Scientist: The target is a pyrimidine/purine nucleoside phosphorylase from Nitrosomonadales: MSQFDNVSVVKKANVFFDGKCVSHSVLFPDGTRKTVGVIMPGSQLTFNIDAPELMEITSGTCQVKIAGDTAAKTYTAGMQFNVAANSSFEIHAQDAVNYVCSFG

The starting binder is a nanobody: QVQLQESGGGLVQAGGSLRLSCAASGRTDGINLMGWYRQAPGKERELVATIDDDRDADYADSVRGRFTIARDNAKNTVYLQMNSLNPEDTAVYYCNADWFLRTSYFGSYYWGQGTQVTVSS

Structure prediction before any mutation:
Amino acid sequence: MSQFDNVSVVKKANVFFDGKCVSHSVLFPDGTRKTVGVIMPGSQLTFNIDAPELMEITSGTCQVKIAGDTAAKTYTAGMQFNVAANSSFEIHAQDAVNYVCSFG
Amino acid sequence: QVQLQESGGGLVQAGGSLRLSCAASGRTDGINLMGWYRQAPGKERELVATIDDDRDADYADSVRGRFTIARDNAKNTVYLQMNSLNPEDTAVYYCNADWFLRTSYFGSYYWGQGTQVTVSS
């Protein structure tokens, strides 16, 4: 499935790094929340994580290094990675990277 | 970390009113959206109302016109005024916060412990 059905979209965007990453919260009827976002081409960003997250790449190509890993790994559409609570990841977007983030 | 503490639940007769409060404590400087969900026994949790940091509110159809959500940003507290209660409003009510720092964090999503609302006929 390439879409979410029967959800509420929070109109006010989440804006990170002066607009290099922008997302909207998506609220599901069962009380779960995800974000759908884009990381702008060429961005190299470090995100700090409070609660565990699952990142799913839906478009574009990026390199991701999770804190504690020895090397970055390339991610493209359909690939995903987990980040533990109180951790971080670095991401380099080669082009516009689209993602869905689920919170744990 | 953010902690959410609900209060104000209880037993009320049909047609009555209750006011729920939810206070956020800890690192509250990134809270964007706050809200209320409820869960009746044997049912899925459902959205009741949300309010953003500009105090723009949204409501589930089942409570529109009867419930009012409000927010005091200085106290990081959200309120749910529940009027014209009926037995179908009986549930555990959960406060929720959608938290992020605007510059360098993905936000986190926090839940309170819940407060029981029981509406007798």

Where do they meet?

Colleague: Every structure and outcome here is computed, and no binding has been measured. With residues numbered sequentially along each chain, the nanobody lies across the target's strands and neighbouring loops. Its CDR2 aspartates pair with target Lys12, while CDR3 reaches target Phe16, Arg33, Asn48 and Asp50. Each round is compared with the parent, the best design so far.

Scientist: What happens with F100Q, R102E, T103F and Y109Q, all in CDR3?

Colleague: The design ranks worse and has no reliable predicted pose. In the parent, Phe100 rests against target Asn14 and Phe16, and Tyr109 against target Thr32 and Arg33. Losing both rings may be costly, but the four mutations cannot be separated.

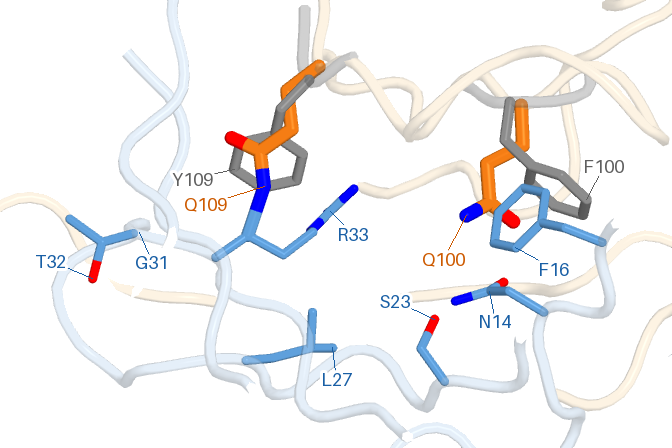
Y109Q and F100Q near target Asn14, Phe16, Thr32 and Arg33, with old side chains gray, new ones orange and target residues blue. Only one of the repeated predictions is pictured each time, with dashes for its possible hydrogen bonds; the description keeps to bonds found in a majority of the models.

Scientist: And D53W, in CDR2?

Colleague: It ranks about the same, so the parent stays. Asp53's salt bridge to target Lys12 goes, and tryptophan finds no lasting partner. Binder Asp52 and Asp56 now pair with that lysine, which probably compensates.

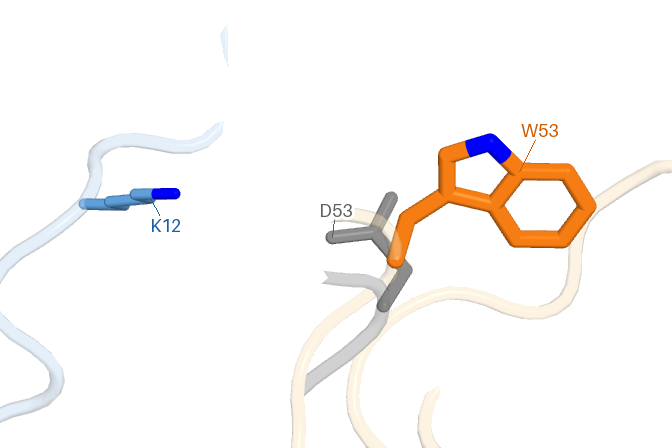
D53W beside target Lys12.

Scientist: What about D52E next door?

Colleague: That ranks worse. Asp52 only grazes target Lys12, yet with glutamate the binder cannot be placed with confidence. The charge is unchanged, so the extra length may disturb the loop, but the contacts don't explain it.

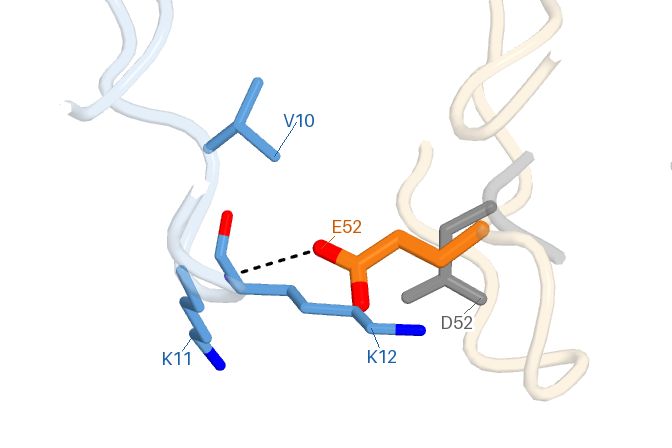
D52E near target Val10, Lys11 and Lys12.

Scientist: How do L101Y and Y105S fare in CDR3?

Colleague: The ranking hardly moves, and neither is kept. Position 101 skims target Phe16 either way. Ser105 trades tyrosine's packing against target Asn48 for a hydrogen bond to its backbone, while binder Tyr110 loses its bond to target Asp50. Gains and losses may cancel.

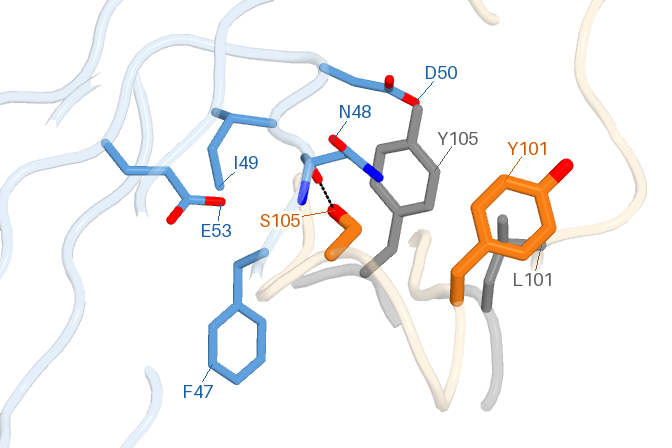
Y105S and L101Y, with target Phe47, Asn48, Ile49 and Asp50.

Scientist: Suppose we combine Y105G, F106R, G107I and Y109F.

Colleague: That ranks far better and becomes the parent. Phe106 gives up a largely hydrophobic patch including target Phe47, Ile49 and Met55, and Arg106 instead lies along target Asn48 and forms a salt bridge with Asp50. Ile107 adds a greasy side chain against target Phe16 and Phe103, while Phe109 meets target Arg33 and Phe103. Gly105 makes only light contact, though its flexibility could help the loop rearrange. The credit belongs to the set.

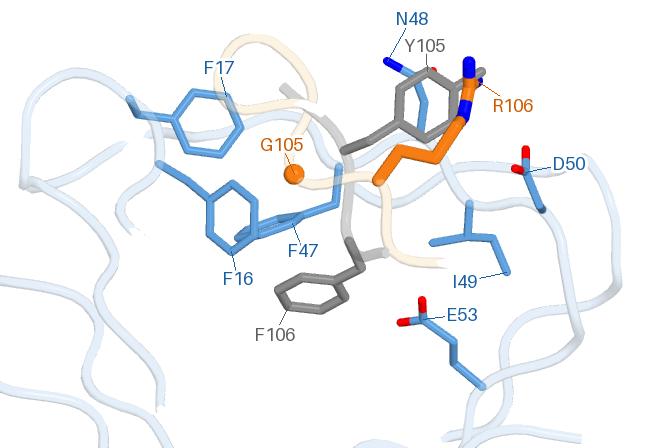
F106R and Y105G among target Phe16, Phe47, Asn48 and Asp50.

Scientist: Does T103D change anything?

Colleague: It ranks level with the parent and is left behind. Threonine and aspartate both just brush target Phe17, so this CDR3 position seems peripheral enough to tolerate a charge.

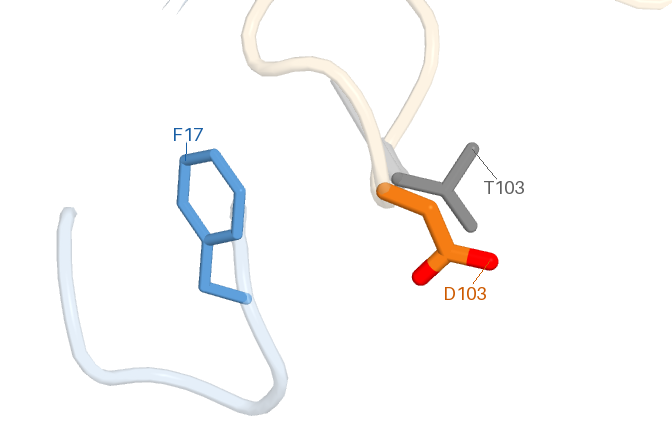
T103D next to target Phe17.

Scientist: What about R106Y?

Colleague: It ranks worse. Tyrosine lies against target Asn48, Ile49 and Asp50, and hydrogen-bonds to both the side chain and backbone of Asp50. Being neutral, though, it cannot keep the salt bridge. With only one mutation involved, this suggests the charge pairing is worth more than the added contacts.

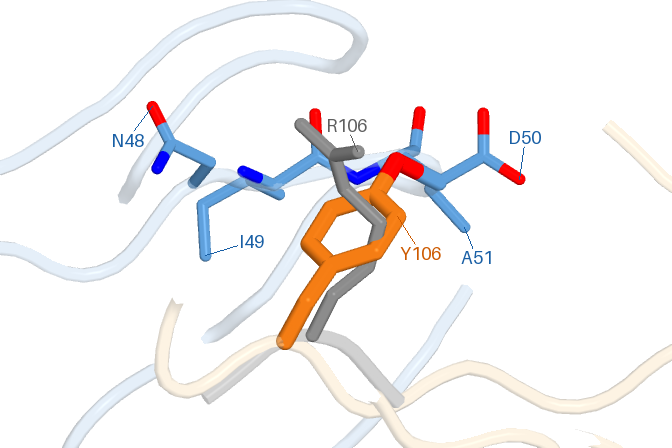
R106Y alongside target Asn48, Ile49 and Asp50.

Scientist: And L101N with S108N?

Colleague: The pair ranks far better, and both carry forward. Asn108 retains serine's hydrogen bond to target Asp50 and also nestles against it, plausibly because the amide reaches further. Position 101 still only skims target Phe16, where a polar residue might suit the surrounding water. The contact change is small for such a gain, and either mutation could be responsible.

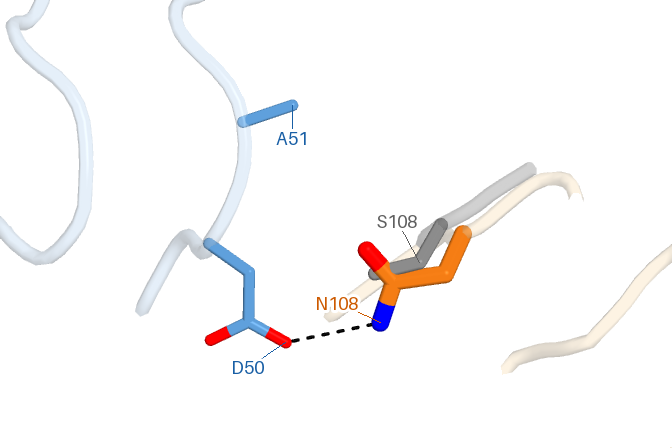
S108N by target Asp50 and Ala51.

Scientist: Where do L33N, D54N, F100Y and N101S take it?

Colleague: To a design that ranks far worse. The pose shifts, neutral Asn54 loses the salt bridge to target Lys12, and framework Tyr37 leaves target Gly31. Ser101 stays marginal. There are gains, since Asn33 in CDR1 meets target Val10 and Tyr100 hydrogen-bonds to the backbone of target Val15, but they apparently don't offset the disruption.

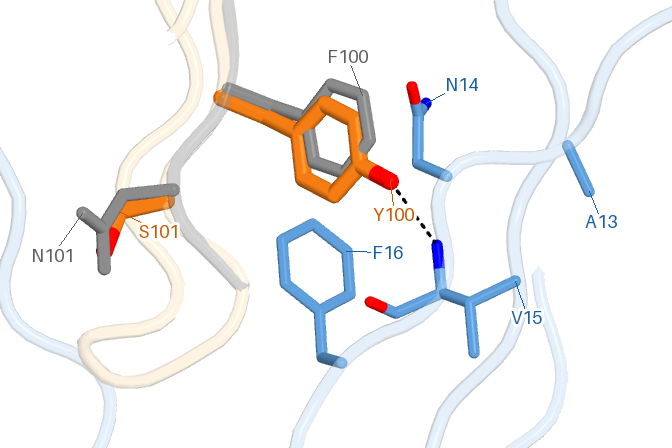
F100Y and N101S near target Asn14, Val15 and Phe16.

Scientist: Next, N101S, R102S, I107V and N108P.

Colleague: Together they rank far worse. The shorter Val107 touches target Asn14 in place of Phe16 and Phe103. Pro108 has no hydrogen-bond donor and loses target Asp50, and binder Ser104 loses its backbone bond to target Asn48. Contacts at 101 and 102 are unchanged, so 107 and 108 are the likelier causes.

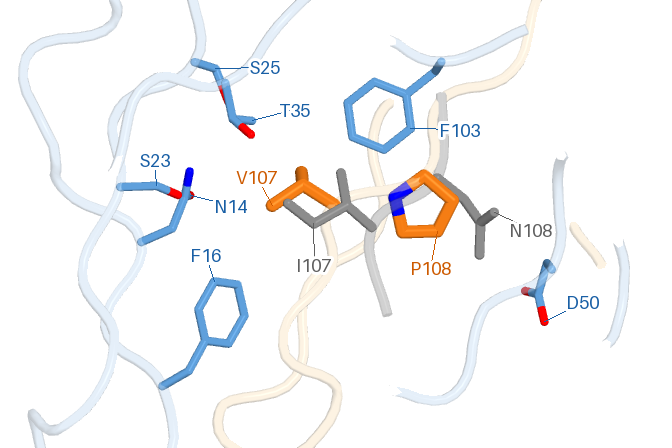
I107V and N108P, with target Asn14, Phe16, Asp50 and Phe103.

Scientist: What does N96W do, at the base of CDR3?

Colleague: It ranks better, giving a new parent. Asparagine hardly reaches target Arg33, whereas tryptophan's broad ring covers target Leu27. Framework Leu47 joins it there, Tyr37 switches its hydrogen bond from target Arg33 to the backbone of Phe28, and binder Asp98 bonds to target Ser25. Burying the leucine probably outweighs binder Phe109 losing target Phe103.

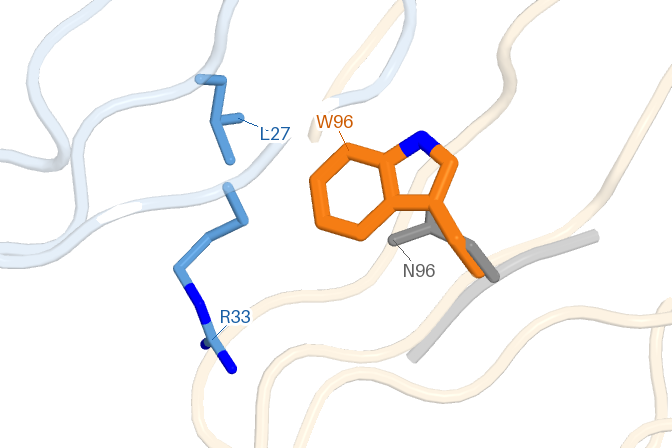
N96W near target Leu27 and Arg33.

Scientist: And R102G?

Colleague: It ranks much the same and isn't adopted. Position 102 hydrogen-bonds to target Phe17 backbone to backbone, which glycine also manages. The arginine side chain therefore looks dispensable.

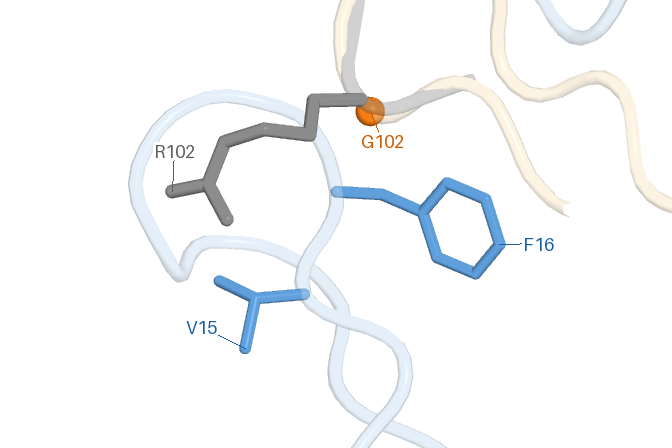
R102G beside target Val15 and Phe16.

Scientist: How about D53H, G105L, R106H and N108Q?

Colleague: This combination ranks far worse. His53 drops the salt bridge to target Lys12. His106 hydrogen-bonds to target Asp50 without arginine's charge pairing, and the longer Gln108 scarcely contacts it. Leu105 does settle against target Phe16, Phe17 and Phe47, but binder Ser104 loses its backbone bond to target Asn48. The weakened hold around Asp50 is a plausible cause, though nothing isolates it.

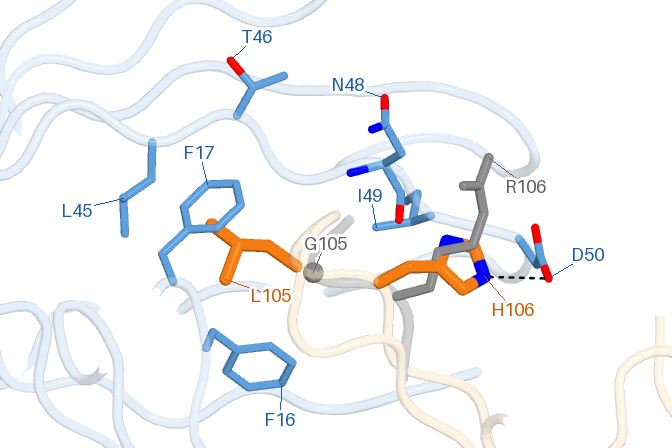
R106H and G105L among target Phe16, Phe17, Asn48 and Asp50.

Scientist: What comes of D52K and N108H?

Colleague: They rank far worse, with no dependable pose to inspect. In the parent, Asp52 sits against target Lys12, so a lysine there could be repelled. Histidine might also fit poorly where Asn108 meets target Asp50. Either or both could matter.

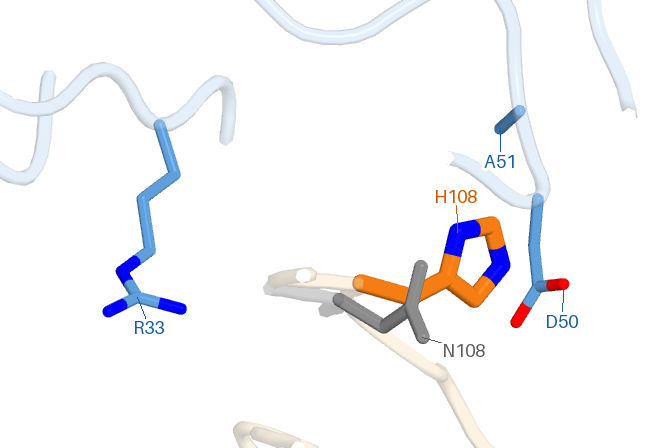
N108H near target Arg33, Asp50 and Ala51.

Scientist: Take L33Y with D98Q.

Colleague: That design ranks far worse. Tyr33 keeps leucine's contact with target Val10 and adds a hydrogen bond to the backbone of Lys12. Gln98 bonds to target Asn14 and Ser25 but forfeits the salt bridge to target Arg33. The framework contacts also rearrange, with Tyr37 leaving target Phe28 and Gly31. Those losses seem to outweigh the new bonds.

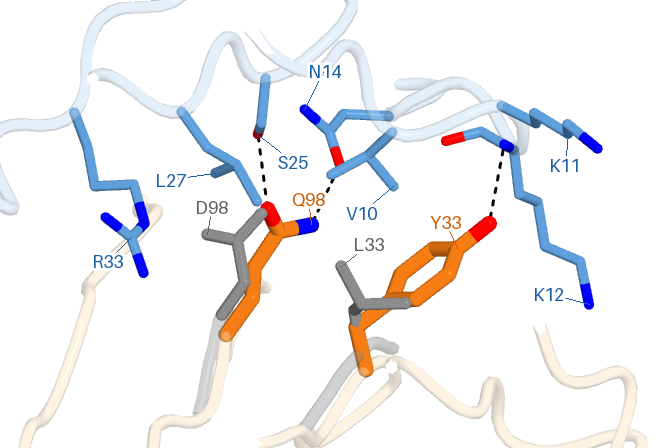
L33Y and D98Q, with target Val10, Lys12, Ser25 and Arg33.

Scientist: What about S104A?

Colleague: It ranks worse. Alanine preserves the backbone bond to target Asn48, but binder Arg106 loses its own, and binder Leu47 and Phe100 lose target Leu27 and Val15 respectively. Serine's hydroxyl may help shape the loop, though the local contacts don't show why.

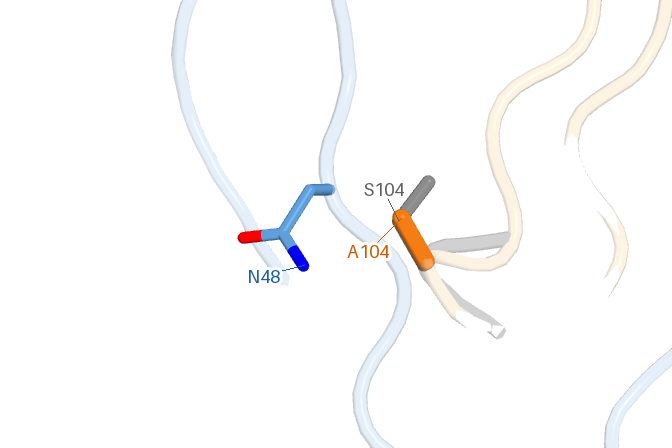
S104A at target Asn48.

Scientist: And W96N, F100I, R106K and N108S?

Colleague: The set ranks worse. Asn96 hydrogen-bonds to target Arg33 but gives up Leu27, as does framework Leu47. Ile100 keeps target Phe16 while losing Asn14 and Val15. Lys106, although positive, lies against target Asp50 without forming the salt bridge, and Ser108 keeps asparagine's contacts. Reversing N96W probably contributes, given its earlier effect alone.

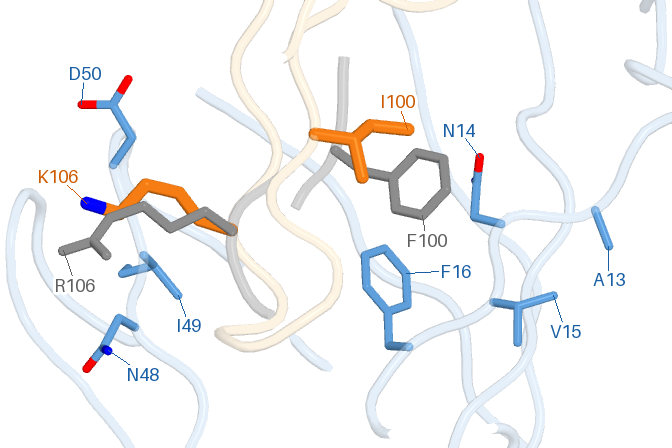
R106K and F100I near target Asn14, Phe16, Asn48 and Asp50.

Scientist: Which design is best overall?

Colleague: The one carrying N96W, L101N, Y105G, F106R, G107I, S108N and Y109F. It ranks far better than the start, and its predicted interface is confident.

Its sequence is: QVQLQESGGGLVQAGGSLRLSCAASGRTDGINLMGWYRQAPGKERELVATIDDDRDADYADSVRGRFTIARDNAKNTVYLQMNSLNPEDTAVYYCWADWFNRTSGRINFYWGQGTQVTVSS

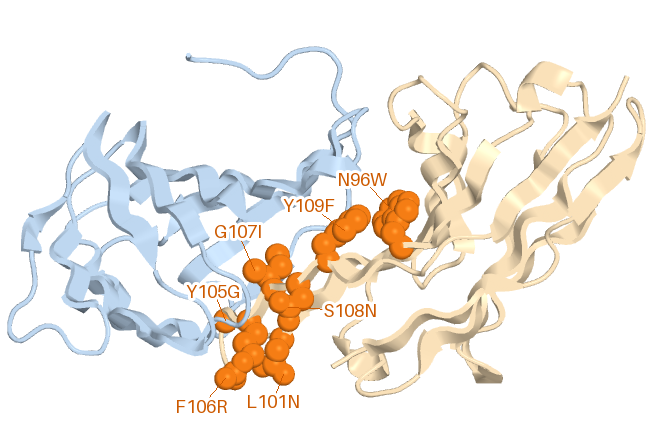
The whole final complex, with the target pale blue, the binder pale orange and side chains that differ from the start as orange spheres.

Scientist: So what does this target want from a binder?

Colleague: The predictions favor hydrophobic cover with well-placed charges around it. On the binder, that means Trp96 over target Leu27, Phe109 against target Leu27 and Arg33, and Phe100 and Ile107 against target Phe16. They favor Arg106 and Asn108 at target Asp50, Asp98 opposite target Arg33, and CDR2 aspartates around target Lys12. Binder Ser104 is worth keeping where the loop bonds to target Asn48. The single changes tried at binder positions 53, 102 and 103 make little difference.

They disfavor lengthening binder Asp52, removing Ser104's hydroxyl and exchanging Arg106's salt bridge for neutral contacts. With less certainty, because the mutations come in groups, they also argue against lysine at 52, neutralizing Asp54 or Asp98, shortening Ile107, and proline or larger residues at 108. Extra hydrogen bonds repeatedly fail to rescue designs that lose a charge pair.